The nanobody covers a largely nonpolar surface on a BrnT family toxin from Pseudomonadota, formed by a helical stretch, neighboring strands and segments near both ends of the chain.

Target sequence: MLFEWDEHKNRINQAKHGIDFELASLVFLDPDLLSELDHRYTYLEERWKTTGLVEDGLICVGHTVENDDDEENIRLITARAASSNEARRYRINRGNERGIACVKIS

Starting nanobody: QLQLVESGGGLVQAGGSMRLSCAASGFKSNSFMGWHRQAPGKQRELVAKILGKYTDYDDSVKGRFTISRDNTKNTVYLQMNSLKVEDTAVYYCAAYIWKDGRLSAYWGQGTQVTVSS

The two are predicted to dock like this:
């Protein structure tokens, strides 16, 4: 998967939330991540919220995806500390067995 | 087409060193990559992972193993030092892909590492 972002937005996000987008991309290293569609944007774009643990902090990353060919391009839009509701949903979801799904290369 | 090819495994004495390589093709150069291992009769376990400048290690290998990558060759390395008999396993390179809200790992056939006392 490919990560991309607007560098000006990255600097604003770092100044505002203390999280740069390179650090925020580590949310995709959390095997217990919770990704949820953001239905506020249904007619504009496919927008996701992904909540996960990064360096002992739970963060929420707003992003889009482009499903071109066999690999997704993930564009980071926002990154901040998870809200109380987001943290609660993350913990409920983590109640499943921990693991990354196995995919065989055919 | 996505492919991962591990190499560099073999027989080594305890206390020795070995470097594994993983050539990735069809994966984007900033892809999330890692190494797993599977000892006989055990489940496959994560050893090390890398994304950009960020690395993370299982506690059992921290300080002994170093993961690195060459984005221009789309190749990931695992430098293994101070090897122990317990490190004996088949080592698998992995690429991690998020799709449709789920994280999945892709890997190849693996390379055997055998550490003898």
């Amino acid at each position: 998967m490919l990560f991309e972002w607007d560098e000006h937005k990255n600097r604003i996000n770092q100044a505002k939330h203390g999280i740069d987008f390179e650090l925020a991309s580590l949310v995709f290293l959390d095997p217990d991540l919770l990704s949820e569609l953001d239905h506020r944007y249904t007619y504009l774009e496919e927008r996701w919220k992904t909540t996960g643990l990064v360096e002992d902090g739970l963060i929420c990353v707003g992003h889009t995806v482009e499903n071109d060919d066999d690999e997704e391009n993930i564009r980071l839009i926002t990154a901040r500390a998870a809200s109380s509701n987001e943290a609660r949903r993350y913990r409920i979801n983590r109640g499943n067995e921990r693991g990354i799904a196995c995919v065989k290369i055919s | 087409q996505l492919q991962l090819v591990e190499s560099g495994g073999g027989l080594v004495q305890a206390g020795g060193s070995m470097r594994l390589s993983c050539a990735a093709s069809g994966f984007k150069s900033n892809s999330f990559m890692g190494w797993h291992r599977q000892a006989p009769g055990k489940q496959r376990e994560l050893v090390a992972k890398i994304l950009g400048k960020y690395t993370d290690y299982d506690d059992s290998v921290k300080g002994r193993f170093t993961i690195s990558r060459d984005n221009t060759k789309n190749t990931v390395y695992l430098q293994m030092n101070s090897l122990k008999v317990e490190d004996t396993a088949v080592y698998y390179c992995a690429a991690y892909i998020w799709k449709d809200g789920r994280l999945s790992a892709y890997w190849g056939q693996g390379t055997q590492v055998t550490v003898s006392s």

Residues are numbered sequentially along each chain, without an antibody scheme. All structures and binding outcomes here are computed predictions, not experimental measurements. Each design is built on and compared with the baseline, the best design so far.

## Design 1

Q: How does L51N+L103F, in CDR2 and CDR3, fare?

A: The calculation disfavors it. In the baseline, binder L51 rests against target F3 and S25, and binder L103 against target I100. The variant has no reliable pose, so neither the polar amide nor the larger ring can be singled out.

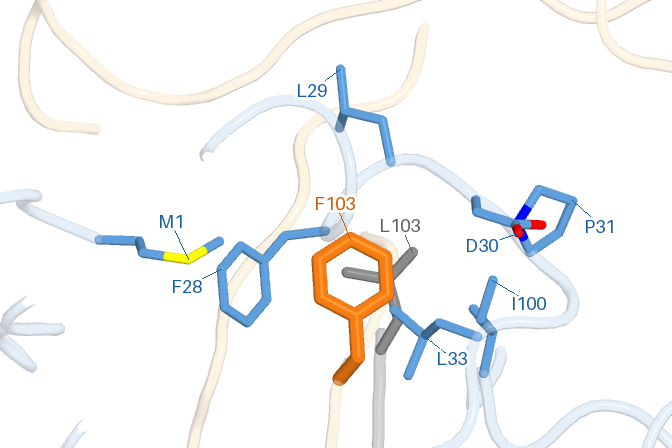
L103F near target P31, L33 and I100, with the old side chain gray, the new one orange and target residues blue. Each close-up shows one of several predicted models, with close polar atoms joined by dashes; the discussion ignores those that don't recur across predictions.

## Design 2

Q: What comes of G52N+K53Y, both in CDR2?

A: The pair is favored and becomes the baseline. Binder G52 grazes target E22, and N52 also brushes S25. Binder K53 lies against target E22, whereas Y53 has no steady partner. Binder N30 and W98 lose packing on target L2 and L33, respectively. These contacts do not explain the gain.

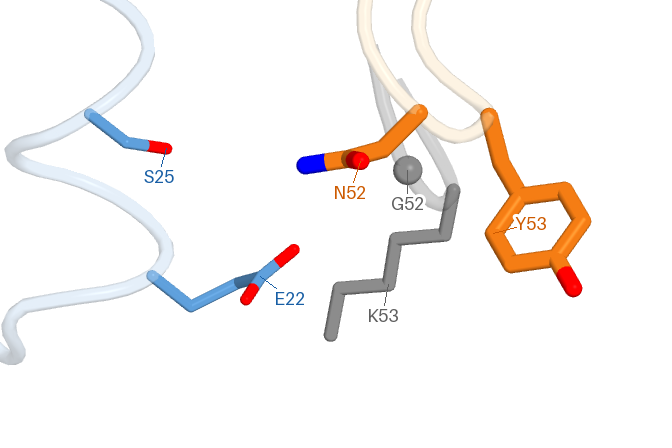
G52N+K53Y beside target E22 and S25.

## Design 3

Q: What does N30I do in CDR1?

A: It is favored by the calculation and carried forward. Binder N30 has no stable contact in the baseline, while I30 forms a backbone-to-backbone hydrogen bond with target M1. The pose shifts: binder S31 gains target M1 and F28, binder F32 trades target M1 for P31, and binder K28 leaves target E71. Isoleucine may therefore help by repositioning the loop.

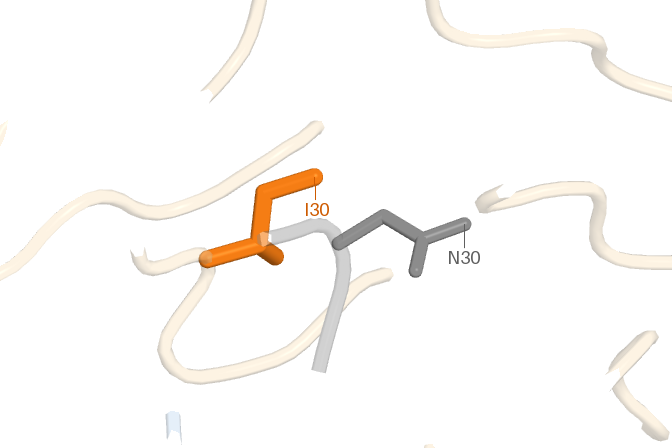
N30I, with the old binder laid onto the new pose.

## Design 4

Q: How does S31N+W98Q, in CDR1 and CDR3, compare?

A: It is strongly disfavored, with no dependable pose. In the baseline, binder S31 touches target M1 and hydrogen-bonds to the F28 backbone. Binder W98 nestles among target M1, F28, L33, W48, H63, V65 and I74 and hydrogen-bonds to S35. Glutamine probably cannot fill that mostly nonpolar site, though neither replacement is tested alone.

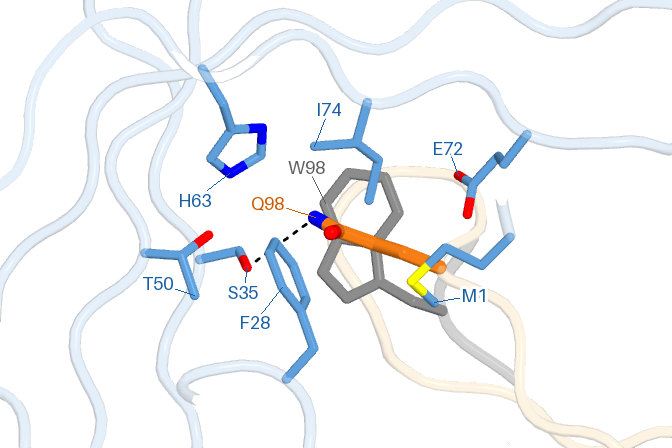
W98Q among target residues including F28, S35, H63 and I74.

## Design 5

Q: What happens with D100S+A105E in CDR3?

A: This design is disfavored. Binder D100 skims target W48, and serine skims both W48 and E72. Neither alanine nor glutamate holds a contact at binder position 105. Binder S31 loses its hydrogen bond to target F28, so the cost may be indirect.

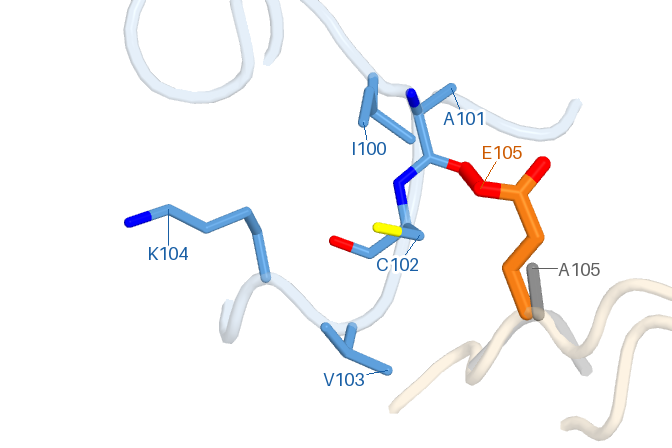
A105E alongside target residues I100 through K104.

## Design 6

Q: What about L51N alone, in CDR2?

A: The calculation disfavors it heavily. In the baseline, binder L51 sits against target F3, F28 and L29, and with asparagine no convincing pose emerges. A polar amide is likely a poor match for this hydrophobic patch, which also fits design 1.

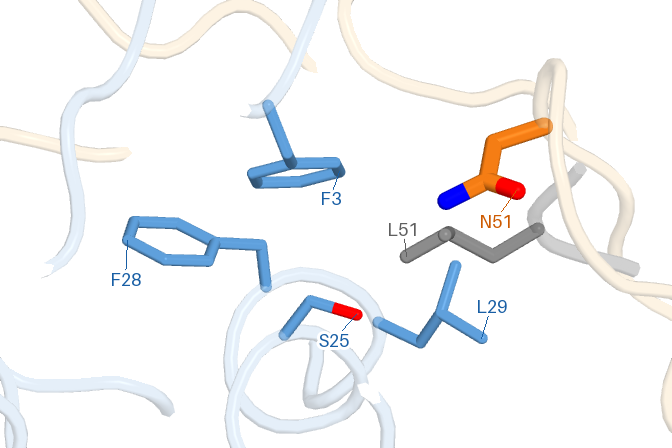
L51N with target F3, S25, F28 and L29.

## Design 7

Q: How does the CDR2 replacement I50L fare?

A: It is disfavored. Binder I50 only brushes target L29, and leucine keeps no steady contact. The pose moves, bringing binder F27 to target E71 and binder K28 to target D68 and E71, while binder I30 and S31 lose their hold on target M1 and F28. The changed branching may alter how the loops sit.

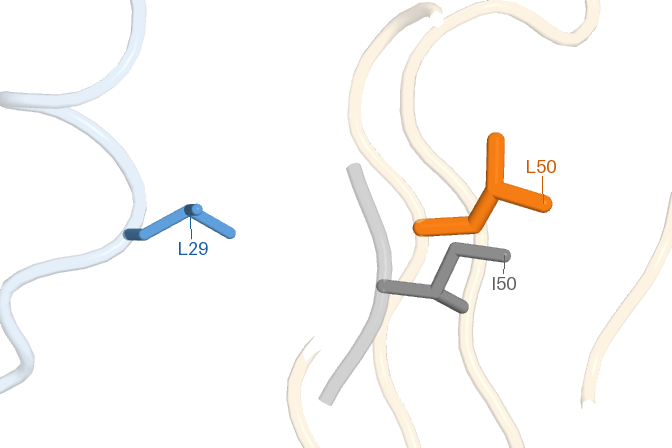
I50L next to target L29.

## Design 8

Q: What follows from Y96A in CDR3?

A: It is disfavored by a wide margin. Binder Y96 lies against target P31 in the baseline, and the alanine variant cannot be placed reliably. Aromatic rings pack well on proline, so a methyl group may forfeit that contact or leave CDR3 less supported.

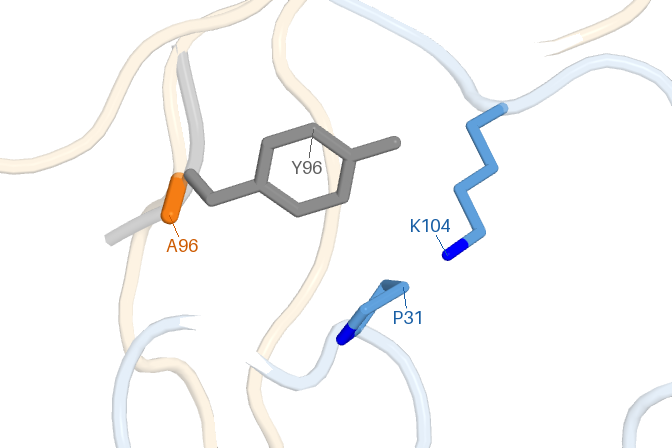
Y96A near target P31 and K104, with the variant laid onto the earlier design's pose.

## Design 9

Q: Where does S31F+A105Y, in CDR1 and CDR3, stand?

A: The calculation strongly disfavors it. Binder S31 contacts target M1 and the F28 backbone, while binder A105 has no steady partner. With both rings added, the pose is uncertain. Crowding is plausible at either position.

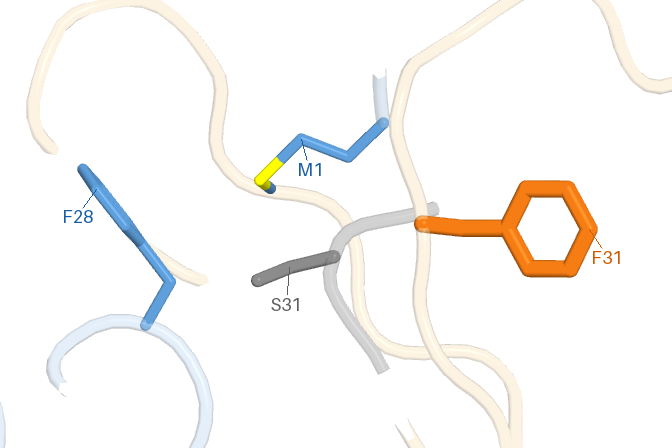
S31F beside target M1 and F28.

## Design 10

Q: What is the effect of K49F in CDR2?

A: This replacement is sharply disfavored. Binder K49 leans on target L29 and hydrogen-bonds to its backbone. Phenylalanine's side chain cannot donate that bond, which may be why the variant lacks a trustworthy pose.

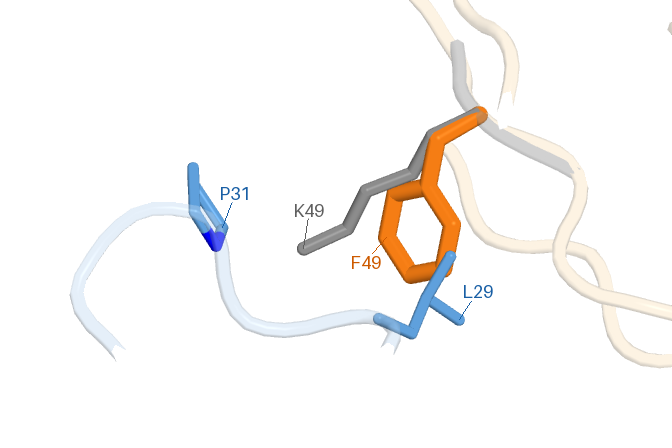
K49F near target L29 and P31, with the variant laid onto the earlier design's pose.

## Design 11

Q: How does D100F+A105W, within CDR3, compare?

A: The pair is strongly disfavored. Binder F100, like the aspartate, only grazes target W48, and binder W105 just reaches target R98 and A101, where alanine has no stable contact. Binder K99 gains packing on target E72, but binder I30 and S31 lose their hydrogen bonds to the target. The rings seem to add too little to compensate.

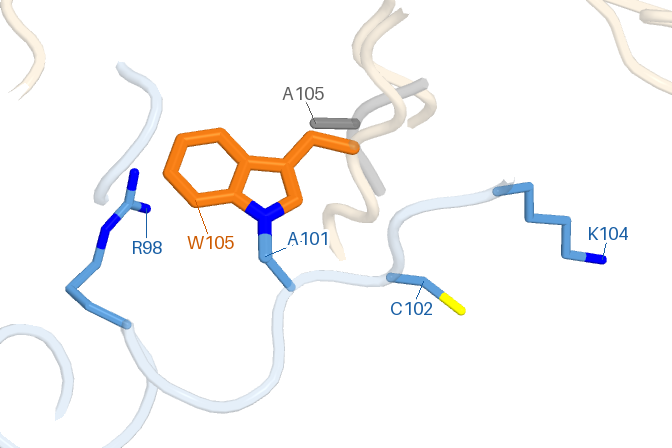
A105W with target R98, A101, C102 and K104.

## Design 12

Q: What does G101S+A105Y do in CDR3?

A: The calculation disfavors it greatly and finds no reliable pose. In the baseline, binder G101 lightly touches target S35 and W48, and binder A105 makes no lasting contact. The loop may need small residues here, but the two effects cannot be separated.

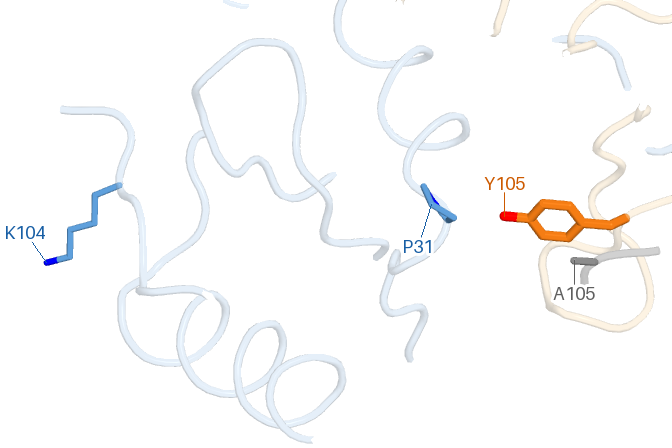
A105Y near target P31 and K104.

## Design 13

Q: What comes of S31M in CDR1?

A: The calculation favors it, making it the baseline. Serine's hydrogen bond to the target F28 backbone goes, but methionine packs against both target M1 and F28. Binder K28 also gains a salt bridge to target D70. A flexible nonpolar chain probably suits this hydrophobic spot better than a small hydroxyl.

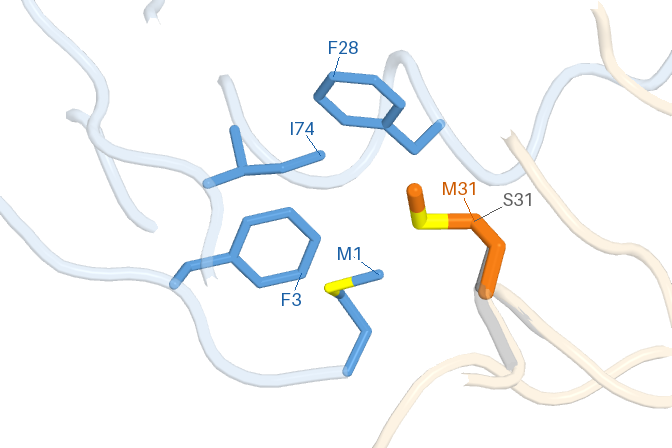
S31M among target M1, F3, F28 and I74.

## Design 14

Q: How does F32H+L103F, in CDR1 and CDR3, fare?

A: It is heavily disfavored. Binder F32 covers target F28, L29 and P31, and binder L103 meets target P31 and L33. The variant has no dependable pose. Histidine's polarity, phenylalanine's bulk or both could be responsible.

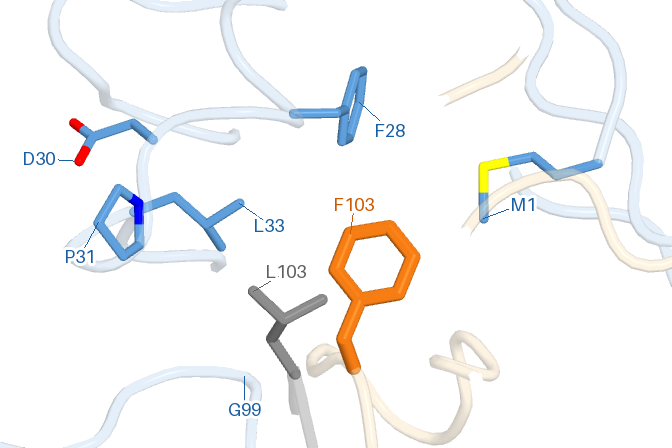
L103F with target residues including F28, P31 and L33.

## Design 15

Q: What happens with F32E in CDR1?

A: The calculation disfavors it by a large margin. Of phenylalanine's target partners F28, L29 and P31, glutamate keeps only L29. Binder L103 also loses target P31, although binder K28 and W98 gain packing on target D70 and I74, respectively. A charge is likely costly on this nonpolar patch.

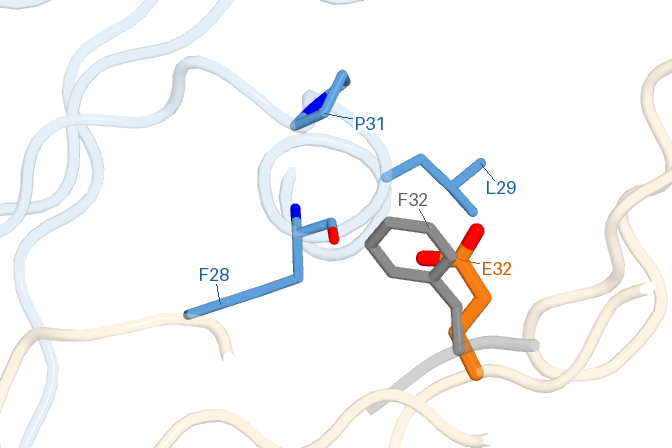
F32E beside target F28, L29 and P31.

## Design 16

Q: Where does I50V, in CDR2, stand?

A: It is about level with the baseline, which stays. Valine brushes target L29 as isoleucine does, and binder Y53 gains a hydrogen bond to target E22. Valine shares isoleucine's branching next to the backbone, which may explain why it is tolerated while leucine is disfavored.

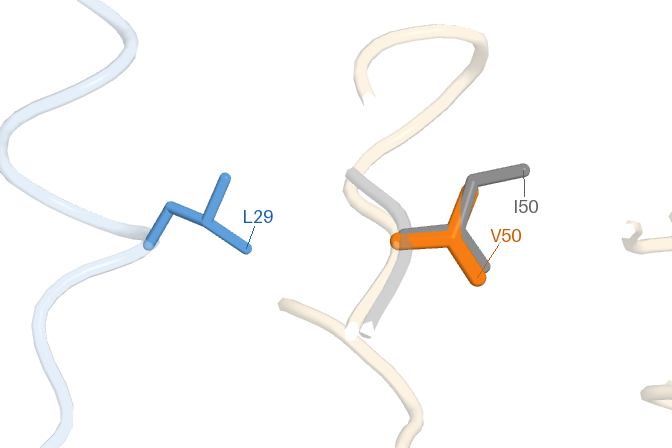
I50V next to target L29.

## The overall best

Design 13 ranks highest, carrying N30I+S31M+G52N+K53Y. The calculation strongly favors it over the start and predicts its interface with confidence.

Final nanobody: QLQLVESGGGLVQAGGSMRLSCAASGFKSIMFMGWHRQAPGKQRELVAKILNYYTDYDDSVKGRFTISRDNTKNTVYLQMNSLKVEDTAVYYCAAYIWKDGRLSAYWGQGTQVTVSS

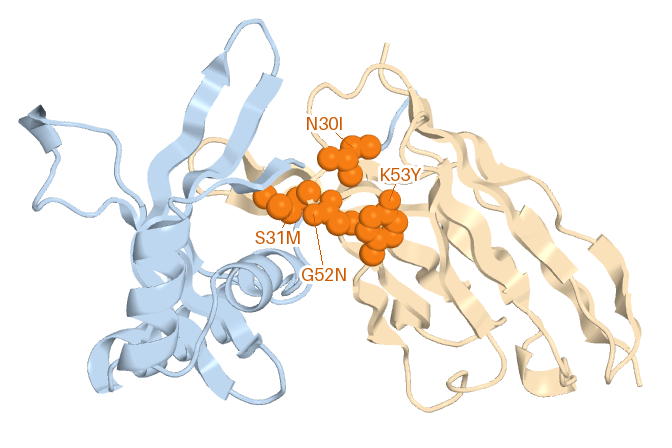
The whole final complex, with the target pale blue, the binder pale orange and side chains that differ from the start as orange spheres.

## What this target wants

The predictions favor nonpolar cover for target M1, F3, F28, L29 and P31, supplied by the binder's flexible M31, aromatic F32 and aliphatic L51. Binder W98 spreads a large ring across the target's strands, with binder L103 on target P31 and L33. Binder Y54 meets target L26, and binder Y106 meets target V103 and I105.

Modelled hydrogen bonds tie the binder's K49 side chain and its I30 and A105 backbones to the target's backbone, while binder K28 pairs with target D70. In the binder, the predictions also favor keeping Y96, isoleucine or valine at 50, and N52 with Y53, which are tested only together.

They disfavor a polar amide at binder position 51, a negative charge at 32 and a nonpolar ring at 49. Designs that replace binder W98 or enlarge L103 or A105 are disfavored too, though that evidence comes only from paired replacements.